Interviewer: The target is 8-oxo-dGTP diphosphatase, a bacterial enzyme that clears an oxidized nucleotide from the cell, and the binder is an antibody Fv. Here are the sequences, numbered straight along each chain.
Target: MIHVSAAIIKKETGEILICQRGAGGVCEYLWEFPGGKLEPGETSEECLLRECREELGIEIMVQELFAQTTYAYPEITIAFSFFRAKLIQGEPKAEVHESIKWVLPVELKFYEFCPADVAVVERLLVNQ
Starting antibody, heavy (H:) and light (L:) chains: VH: QVQLVESGAEVKKPGSSVKVSCKASGGSFRSLIISWVRQAPGQGPEWMGGIYPSLGYIKYAPKFQGRVTITADDFAGTVYMELSSLRSEDTAMYYCAKYTRTRRGGYFDVWGKGTTVTVSS VL: QSVLTQPPSVSAAPGQKVTISCSGSSSIFEHFSLSWYQQLPGTAPKLLIYDNNERPSGIPDRFSGSKSGTSATLGITGLQTGDEADYYCGTRPFGVSGYMVFGGGTKLTVL

Co-folded model of the target and the binder:
């Protein structure tokens, strides 16, 4: 089973960062929270700090675990851990993503998410 | 080029179920996103639900949640839609259609010719 | 269907231009792209326009699309009797579920 960490990054306005996947692949053009696979010996916090620097060029503060989910793709099951986080420094850049956006929680309804993120999005929509 | 062919017309009694198939050819079946769209006489199209076999992911329109079941058989290259508890209002043309996602939504670029389901007592 | 509103019918003479409108909320039109479908009598719908203004291969350039604010428009120039059909706009519905909601349709009559 593969383990992935993702960050629900909030800035002072209350907006959350969401990222759109590019062309190709099974989640083409679907939206997701930023993150990635843990590397050997890496904590979830270390993973999120590294992934946010590499993919977005930002510094974050990782906060509490918000949700854990699993999604069974036809060939593999992935375990996801979603952490709340705050933006500390930088402006996110779409280096590897088709698009990135800051959105208020109520605006999440305008975006189609990867299946693994849907339950988390629904929770954020209810708990605004 | 992807082609979609629905199963033949059906006549059903109220309260029964119907299962319609959609055979996909001319592409990689697992990569297709297939929806079911119906159209009652004199009405516009209505999206019922869709399946993306590569993700194992199925969506249903809220109106049909609990009455519709969509499945896929990768070996047969076929998507199925079953609508239960049929009423006369379910009399319509039923289409399968290929969904193509874009940066801000998507569209249906390939449609089957459709199949009629008639619900009468 | 309440999401997208179309006039029930339009008409024009052969060789003329017609436009068909599709009204939606500014929030939907700000976030989601629109597609247009032609349905000739007795046939399945056929894609005419995607991503607001793009034509798939095989659709002639006399069909055009635009979208701004709360309104989208399908334009058809050089009208032919074969263009007589029902025309539907479609876009993504609200929420995290659903692929498409369609307008109620516009019947084009070529007189």
Which target residue stands out?

Designer: F110, a phenylalanine at the end of a helix. In the starting model, L:S27, L:H31, L:F32 and L:F94 all pack against it. The heavy chain works on a neighboring surface around target V26, Y29, Y71, E98 and P115, and target E112 lies within reach of both chains. The structures and the outcomes are computed, not measured: each mutation is judged by how a structure prediction model scores its interface against the parent's. Whether any design really binds is unknown.

Interviewer: Take H:Y52->R/H:R101->V/L:F32->L/L:V96->S. What do the old residues do?

Designer: In CDR-H2, the H:Y52 side chain hydrogen-bonds to the backbone of target V26. In CDR-H3, H:R101 packs on target Y29 and L30 and forms a salt bridge with E112. L:F32, in CDR-L1, covers F110, and L:V96, in CDR-L3, packs on V118 and E122. The design shows a large predicted loss, and the parent stays. The model no longer settles on a binding position, so there are no new contacts to read. Polar serine probably suits the nonpolar patch at V118 less well than valine, but four mutations share the result.

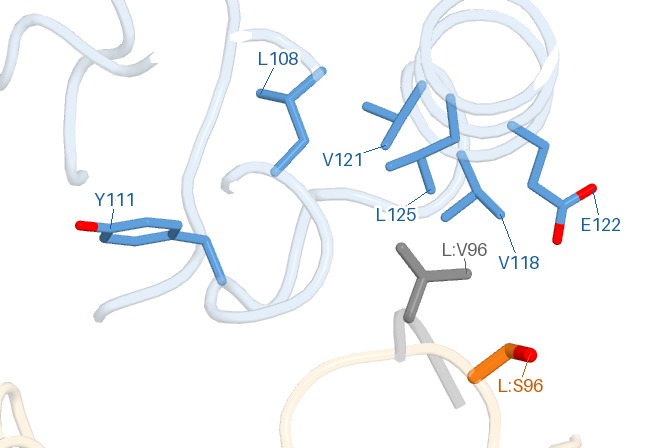
L:V96->S laid onto the parent's pose, near target L108, Y111, V118, V121, E122 and L125, with the old side chain gray, the new one orange and the target blue. Only one of the repeated predictions is pictured each time, with dashes for its possible hydrogen bonds; the description keeps to bonds found in a majority of the models.

Interviewer: Next, from the same parent: H:K59->R/L:H31->Y/L:F32->L/L:R92->K.

Designer: H:K59, in CDR-H2, forms a salt bridge with target E112. L:H31 and L:F32 pack on F110, and L:R92, in CDR-L3, packs on E112. Predicted affinity falls sharply, so the parent is unchanged. Again the model commits to no position. Two of the swaps keep their positive charge, so lost charge is an unlikely cause. Losing the aromatic ring of L:F32 may matter, though nothing here isolates it.

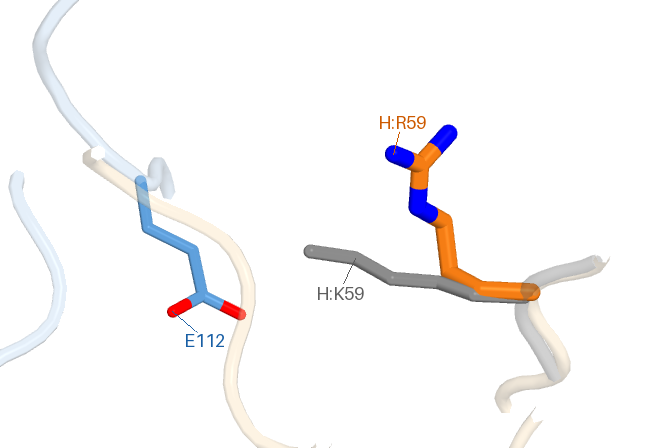
H:K59->R laid onto the parent's pose, beside target E112.

Interviewer: And H:Y57->F/H:K59->R/H:R103->S/L:R92->A?

Designer: H:Y57, in CDR-H2, packs on target P115. H:R103, in CDR-H3, uses its backbone to hydrogen-bond Q20, packs on Y29 and E98, and forms a salt bridge with E98. H:K59 and L:R92 both engage E112. The combination is predicted to be deleterious, and the parent holds. H:S103 keeps everything but the salt bridge, while the other three new residues make no steady contact. L:F94 also leaves F110, and L:G95 loses its backbone pairing with K109. Uncharged serine cannot replace arginine's attraction to E98, which may be part of the cost.

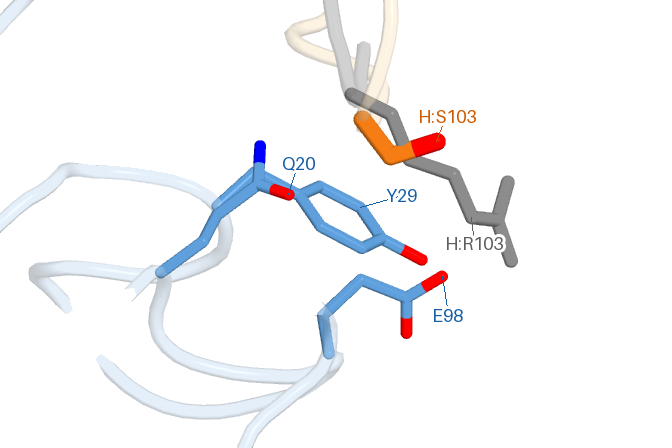
H:R103->S with target Q20, Y29 and E98.

Interviewer: Now a single mutation, L:G95->S.

Designer: L:G95 sits in CDR-L3, where its backbone pairs with the backbone of target K109. The change is predicted to be neutral, and the parent keeps its glycine. L:S95 preserves the pairing, and its side chain adds hydrogen bonds to the backbones of K109 and Y111. Meanwhile L:V96 loses its packing on E122. The small polar side chain evidently fits, but its extra bonds bring no predicted gain, perhaps because of that loss.

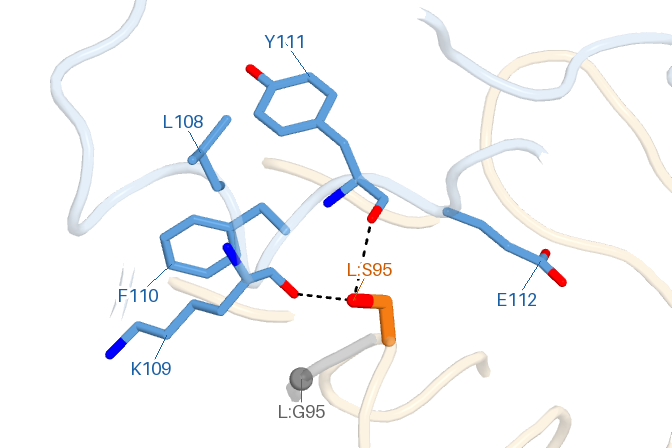
L:G95->S with target L108, K109, F110, Y111 and E112.

Interviewer: What about H:P53->R/L:F32->L/L:R92->A/L:Y99->F?

Designer: H:P53, in CDR-H2, only grazes target P74, and L:Y99, in CDR-L3, only grazes E112. L:F32 packs on F110 and L:R92 on E112. This design ranks worse than the parent, which remains in place. H:R53 still just grazes P74, and the three light-chain replacements find no steady contact. On the heavy chain, H:Y52 loses its bond to V26 and H:K59 its salt bridge with E112. Small L:A92 probably cannot reach E112 as arginine does, but the share of each mutation is unknown.

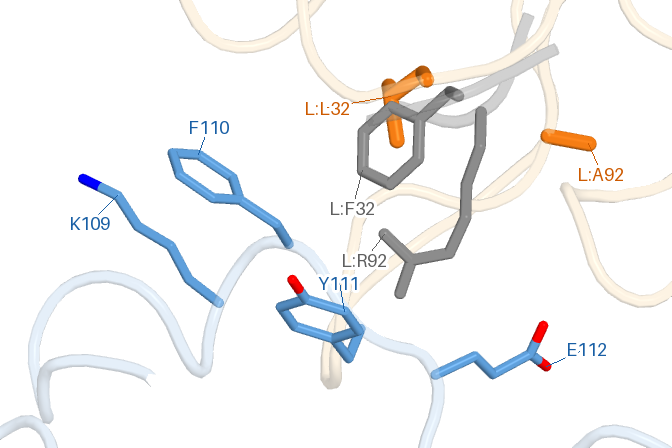
L:R92->A and L:F32->L with target K109, F110, Y111 and E112.

Interviewer: Back to one position: L:G95->Y.

Designer: The parent's glycine offers only its backbone pairing with target K109. Tyrosine there is predicted to be harmless, but no improvement, so glycine stays. The pairing survives and the new ring packs on K109, while L:V96 again gives up E122. The site seems to have room for a large side chain without rewarding it.

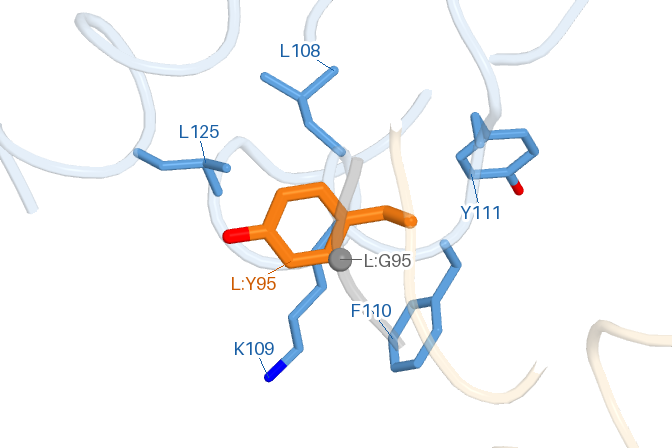
L:G95->Y with target L108, K109, F110, Y111 and L125.

Interviewer: L:F94->P, then, also alone.

Designer: L:F94, in CDR-L3, packs on target F110. The mutation brings a predicted gain, and this design becomes the new parent. L:P94 packs on F110 too, so the contacts don't explain the improvement. At most, they suggest that a smaller nonpolar side chain is enough here.

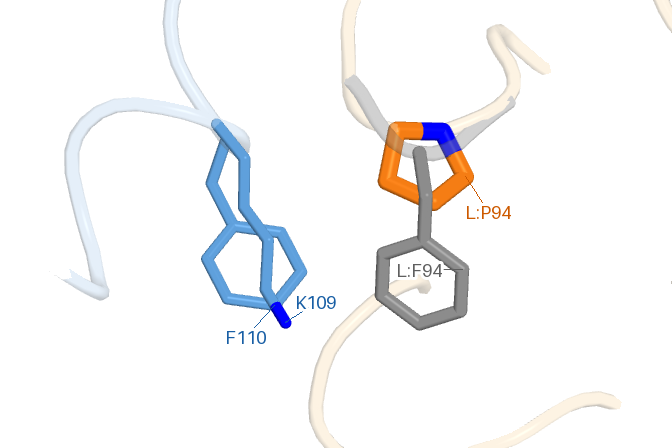
L:F94->P with target K109 and F110.

Interviewer: On that parent, H:G56->Y/L:S27->Q/L:H31->F/L:G95->E.

Designer: H:G56, in CDR-H2, lies lightly against target Y71 and P74. L:S27 packs on F110, L:H31 on F110 and Y111, and L:G95 pairs with K109. The set is predicted to be harmful, and the parent stands. L:Q27 still packs on F110, but L:F31 keeps only Y111. H:Y56 merely grazes Y71. L:E95 loses the backbone pairing despite a charge opposite to that of K109, and L:R92 no longer packs on E112. The lost pairing may contribute, but the mutations cannot be separated.

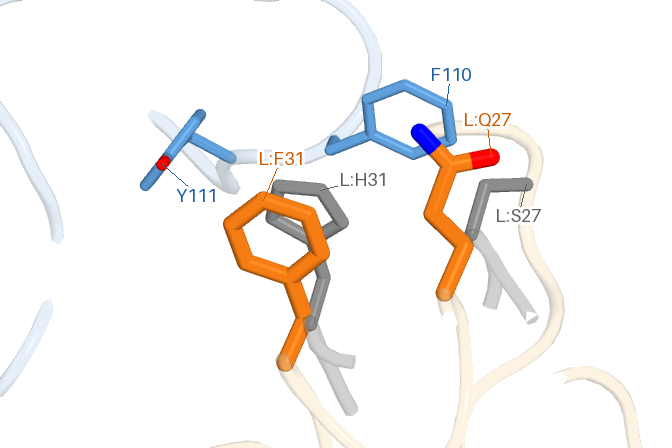
L:H31->F and L:S27->Q with target F110 and Y111.

Interviewer: And H:Y99->R/H:R103->N/L:G95->D/L:Y99->N?

Designer: H:Y99, in CDR-H3, and L:Y99 each lie near target E112 without much contact. H:R103 holds Q20, Y29 and E98, and L:G95 pairs with K109. We see a predicted loss, with no change of parent. H:R99 gains a salt bridge with E112, yet H:K59 loses its own. H:N103 keeps the backbone bond and the packing, with a hydrogen bond to E98 in place of the salt bridge. L:D95 keeps its pairing, L:N99 touches nothing steadily, and H:Y52 leaves V26. Asparagine's lack of charge may weaken the hold on E98.

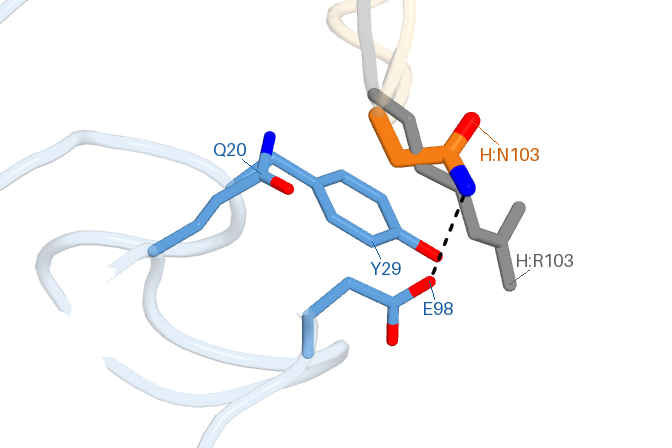
H:R103->N with target Q20, Y29 and E98.

Interviewer: Then H:Y52->L/H:G56->P/H:R103->K/L:R92->N.

Designer: In this parent, H:Y52 packs on target V26 as well as bonding to its backbone, and L:R92 both packs on E112 and forms a salt bridge with it. H:G56 is near Y71 and P74, and H:R103 has its usual contacts. The predicted loss is large, and the parent survives. The whole antibody shifts. H:K103 retains every contact of the arginine, so that swap shows no obvious damage. H:L52 hardly reaches V26, H:P56 only grazes Y71, and L:N92 makes no steady contact. H:K59 loses E112 and H:Y57 loses P115. Leucine cannot make tyrosine's side-chain hydrogen bond, one plausible factor among several.

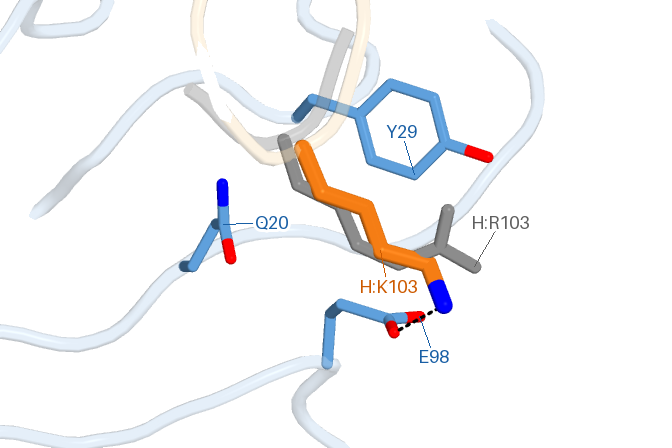
H:R103->K with target Q20, Y29 and E98.

Interviewer: H:Y52->L again, now as H:Y52->L/H:Y57->D/L:H31->Y/L:R92->Y?

Designer: H:Y52 and L:R92 have the roles just described. H:Y57 packs on target P115, and L:H31 on F110 and Y111. Predicted affinity falls by a large margin, so the parent is kept. No reliable position emerges, which leaves the new contacts unknown. A negative charge at H:57 is probably a poor match for nonpolar P115, but the design does not isolate it.

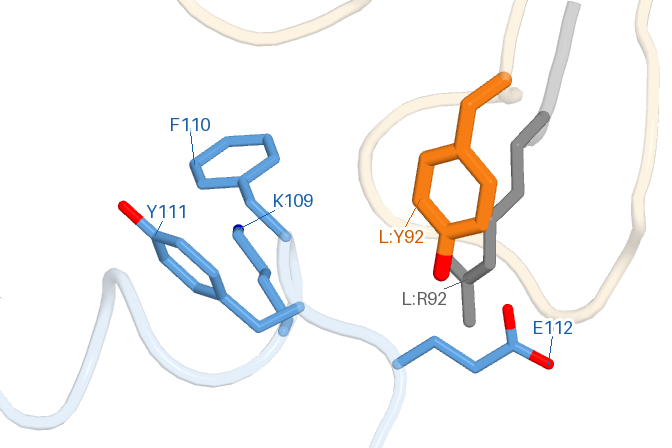
L:R92->Y with target K109, F110, Y111 and E112.

Interviewer: Next, H:S54->A/L:F29->M/L:H31->W/L:P93->A.

Designer: H:S54, in CDR-H2, brushes target V26 and P74. L:H31 packs on F110 and Y111, while L:F29 and L:P93 have no steady contact. The group is predicted to be beneficial and becomes the new parent. H:A54 now packs on V26, L:W31 covers F110 and Y111, and L:V96 adds V121. L:M29 and L:A93 still touch nothing. Tryptophan's larger aromatic surface may suit F110, though the gain belongs to the group.

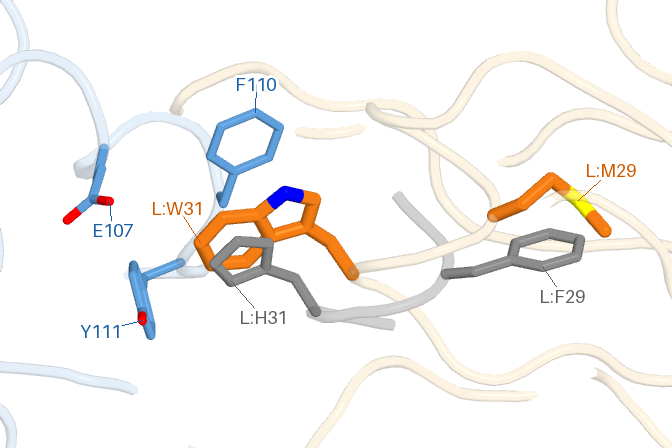
L:H31->W and L:F29->M with target E107, F110 and Y111.

Interviewer: From there, H:P53->K/H:R101->I/H:F108->L/L:L34->F.

Designer: H:R101 is busy in this parent: it packs on target Y29 and L30, forms a salt bridge with E112, and hydrogen-bonds the backbone of E28. H:P53 grazes P74, and H:F108 and L:L34 have no steady contact. The design ranks better and replaces the parent. H:I101 packs only on Y29, H:K53 still grazes P74, and H:L108 and L:F34 touch nothing steadily. H:Y52 leaves V26, and both H:Y52 and H:Y99 hydrogen-bond E112. Removing arginine's charge may free E112 for the tyrosines, but the contacts do not fully explain the gain.

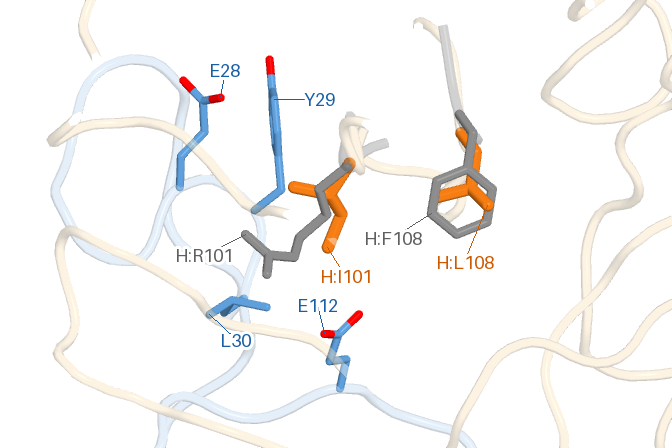
H:R101->I and H:F108->L with target E28, Y29, L30 and E112.

Interviewer: And L:P94->D, on its own?

Designer: L:P94 packs on target F110. Aspartate causes a large predicted loss, and the parent remains. L:D94 only skims K109 and F110, L:S27 loses F110, and L:W31 loses Y111. A charged side chain is likely a poor partner for an aromatic ring, and here no other mutation shares the blame.

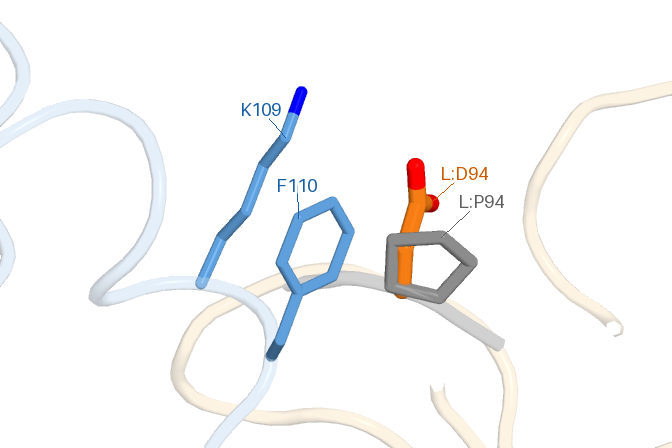
L:P94->D with target K109 and F110.

Interviewer: Which design finishes on top?

Designer: The one with H:K53, H:I101, H:L108 and L:F34, which also carries the earlier gains. It ranks far better than the start by prediction.
Final antibody, heavy and light chains: VH: QVQLVESGAEVKKPGSSVKVSCKASGGSFRSLIISWVRQAPGQGPEWMGGIYKALGYIKYAPKFQGRVTITADDFAGTVYMELSSLRSEDTAMYYCAKYTITRRGGYLDVWGKGTTVTVSS VL: QSVLTQPPSVSAAPGQKVTISCSGSSSIMEWFSFSWYQQLPGTAPKLLIYDNNERPSGIPDRFSGSKSGTSATLGITGLQTGDEADYYCGTRAPGVSGYMVFGGGTKLTVL

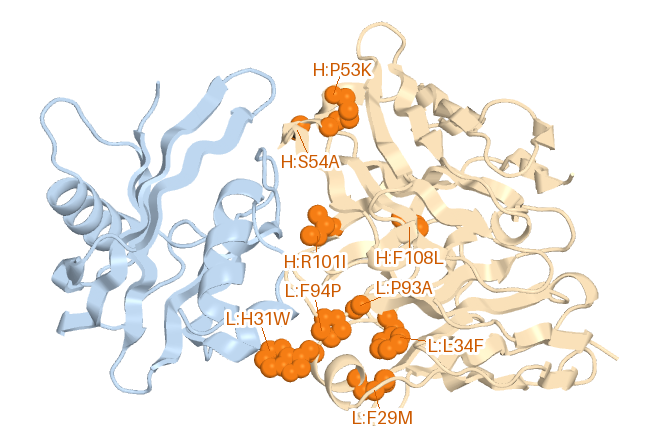
The final complex, with the target pale blue, the binder pale orange, and side chains that differ from the start shown as orange spheres.

Interviewer: So what does this target want from a binder?

Designer: The predictions favor a nonpolar cover over target F110. L:94 should be compact and nonpolar: proline beats phenylalanine, and aspartate fails clearly. Tryptophan at L:31 belongs to a winning group, whereas tyrosine and phenylalanine appear only in losing ones. L:F32 looks worth keeping, since leucine appears in three losing groups. L:V96 suits the patch of V118 and V121.

At L:95, the backbone pairing with K109 matters more than the side chain: glycine, serine and tyrosine rank alike, while the acids appear only in losing groups. L:R92 reaches the backbones of K109 and Y111 in the final model, and each replacement tried sits in a losing group.

On the heavy chain, E112 favors partners that are positive or can hydrogen-bond: H:K59, H:Y52 and H:Y99. H:L55 and H:Y57 fill the nonpolar surface around V26, Y73 and P115, and H:G56 gives a backbone bond to Y71. H:R103 is best left alone, though its salt bridge with E98 is absent from the final model, so charge may not be its whole value. H:101 is less settled: isoleucine comes with a gain, the similar valine with a large loss, each among other mutations.

Avoid acids against F110, and avoid trading away several contact residues at once.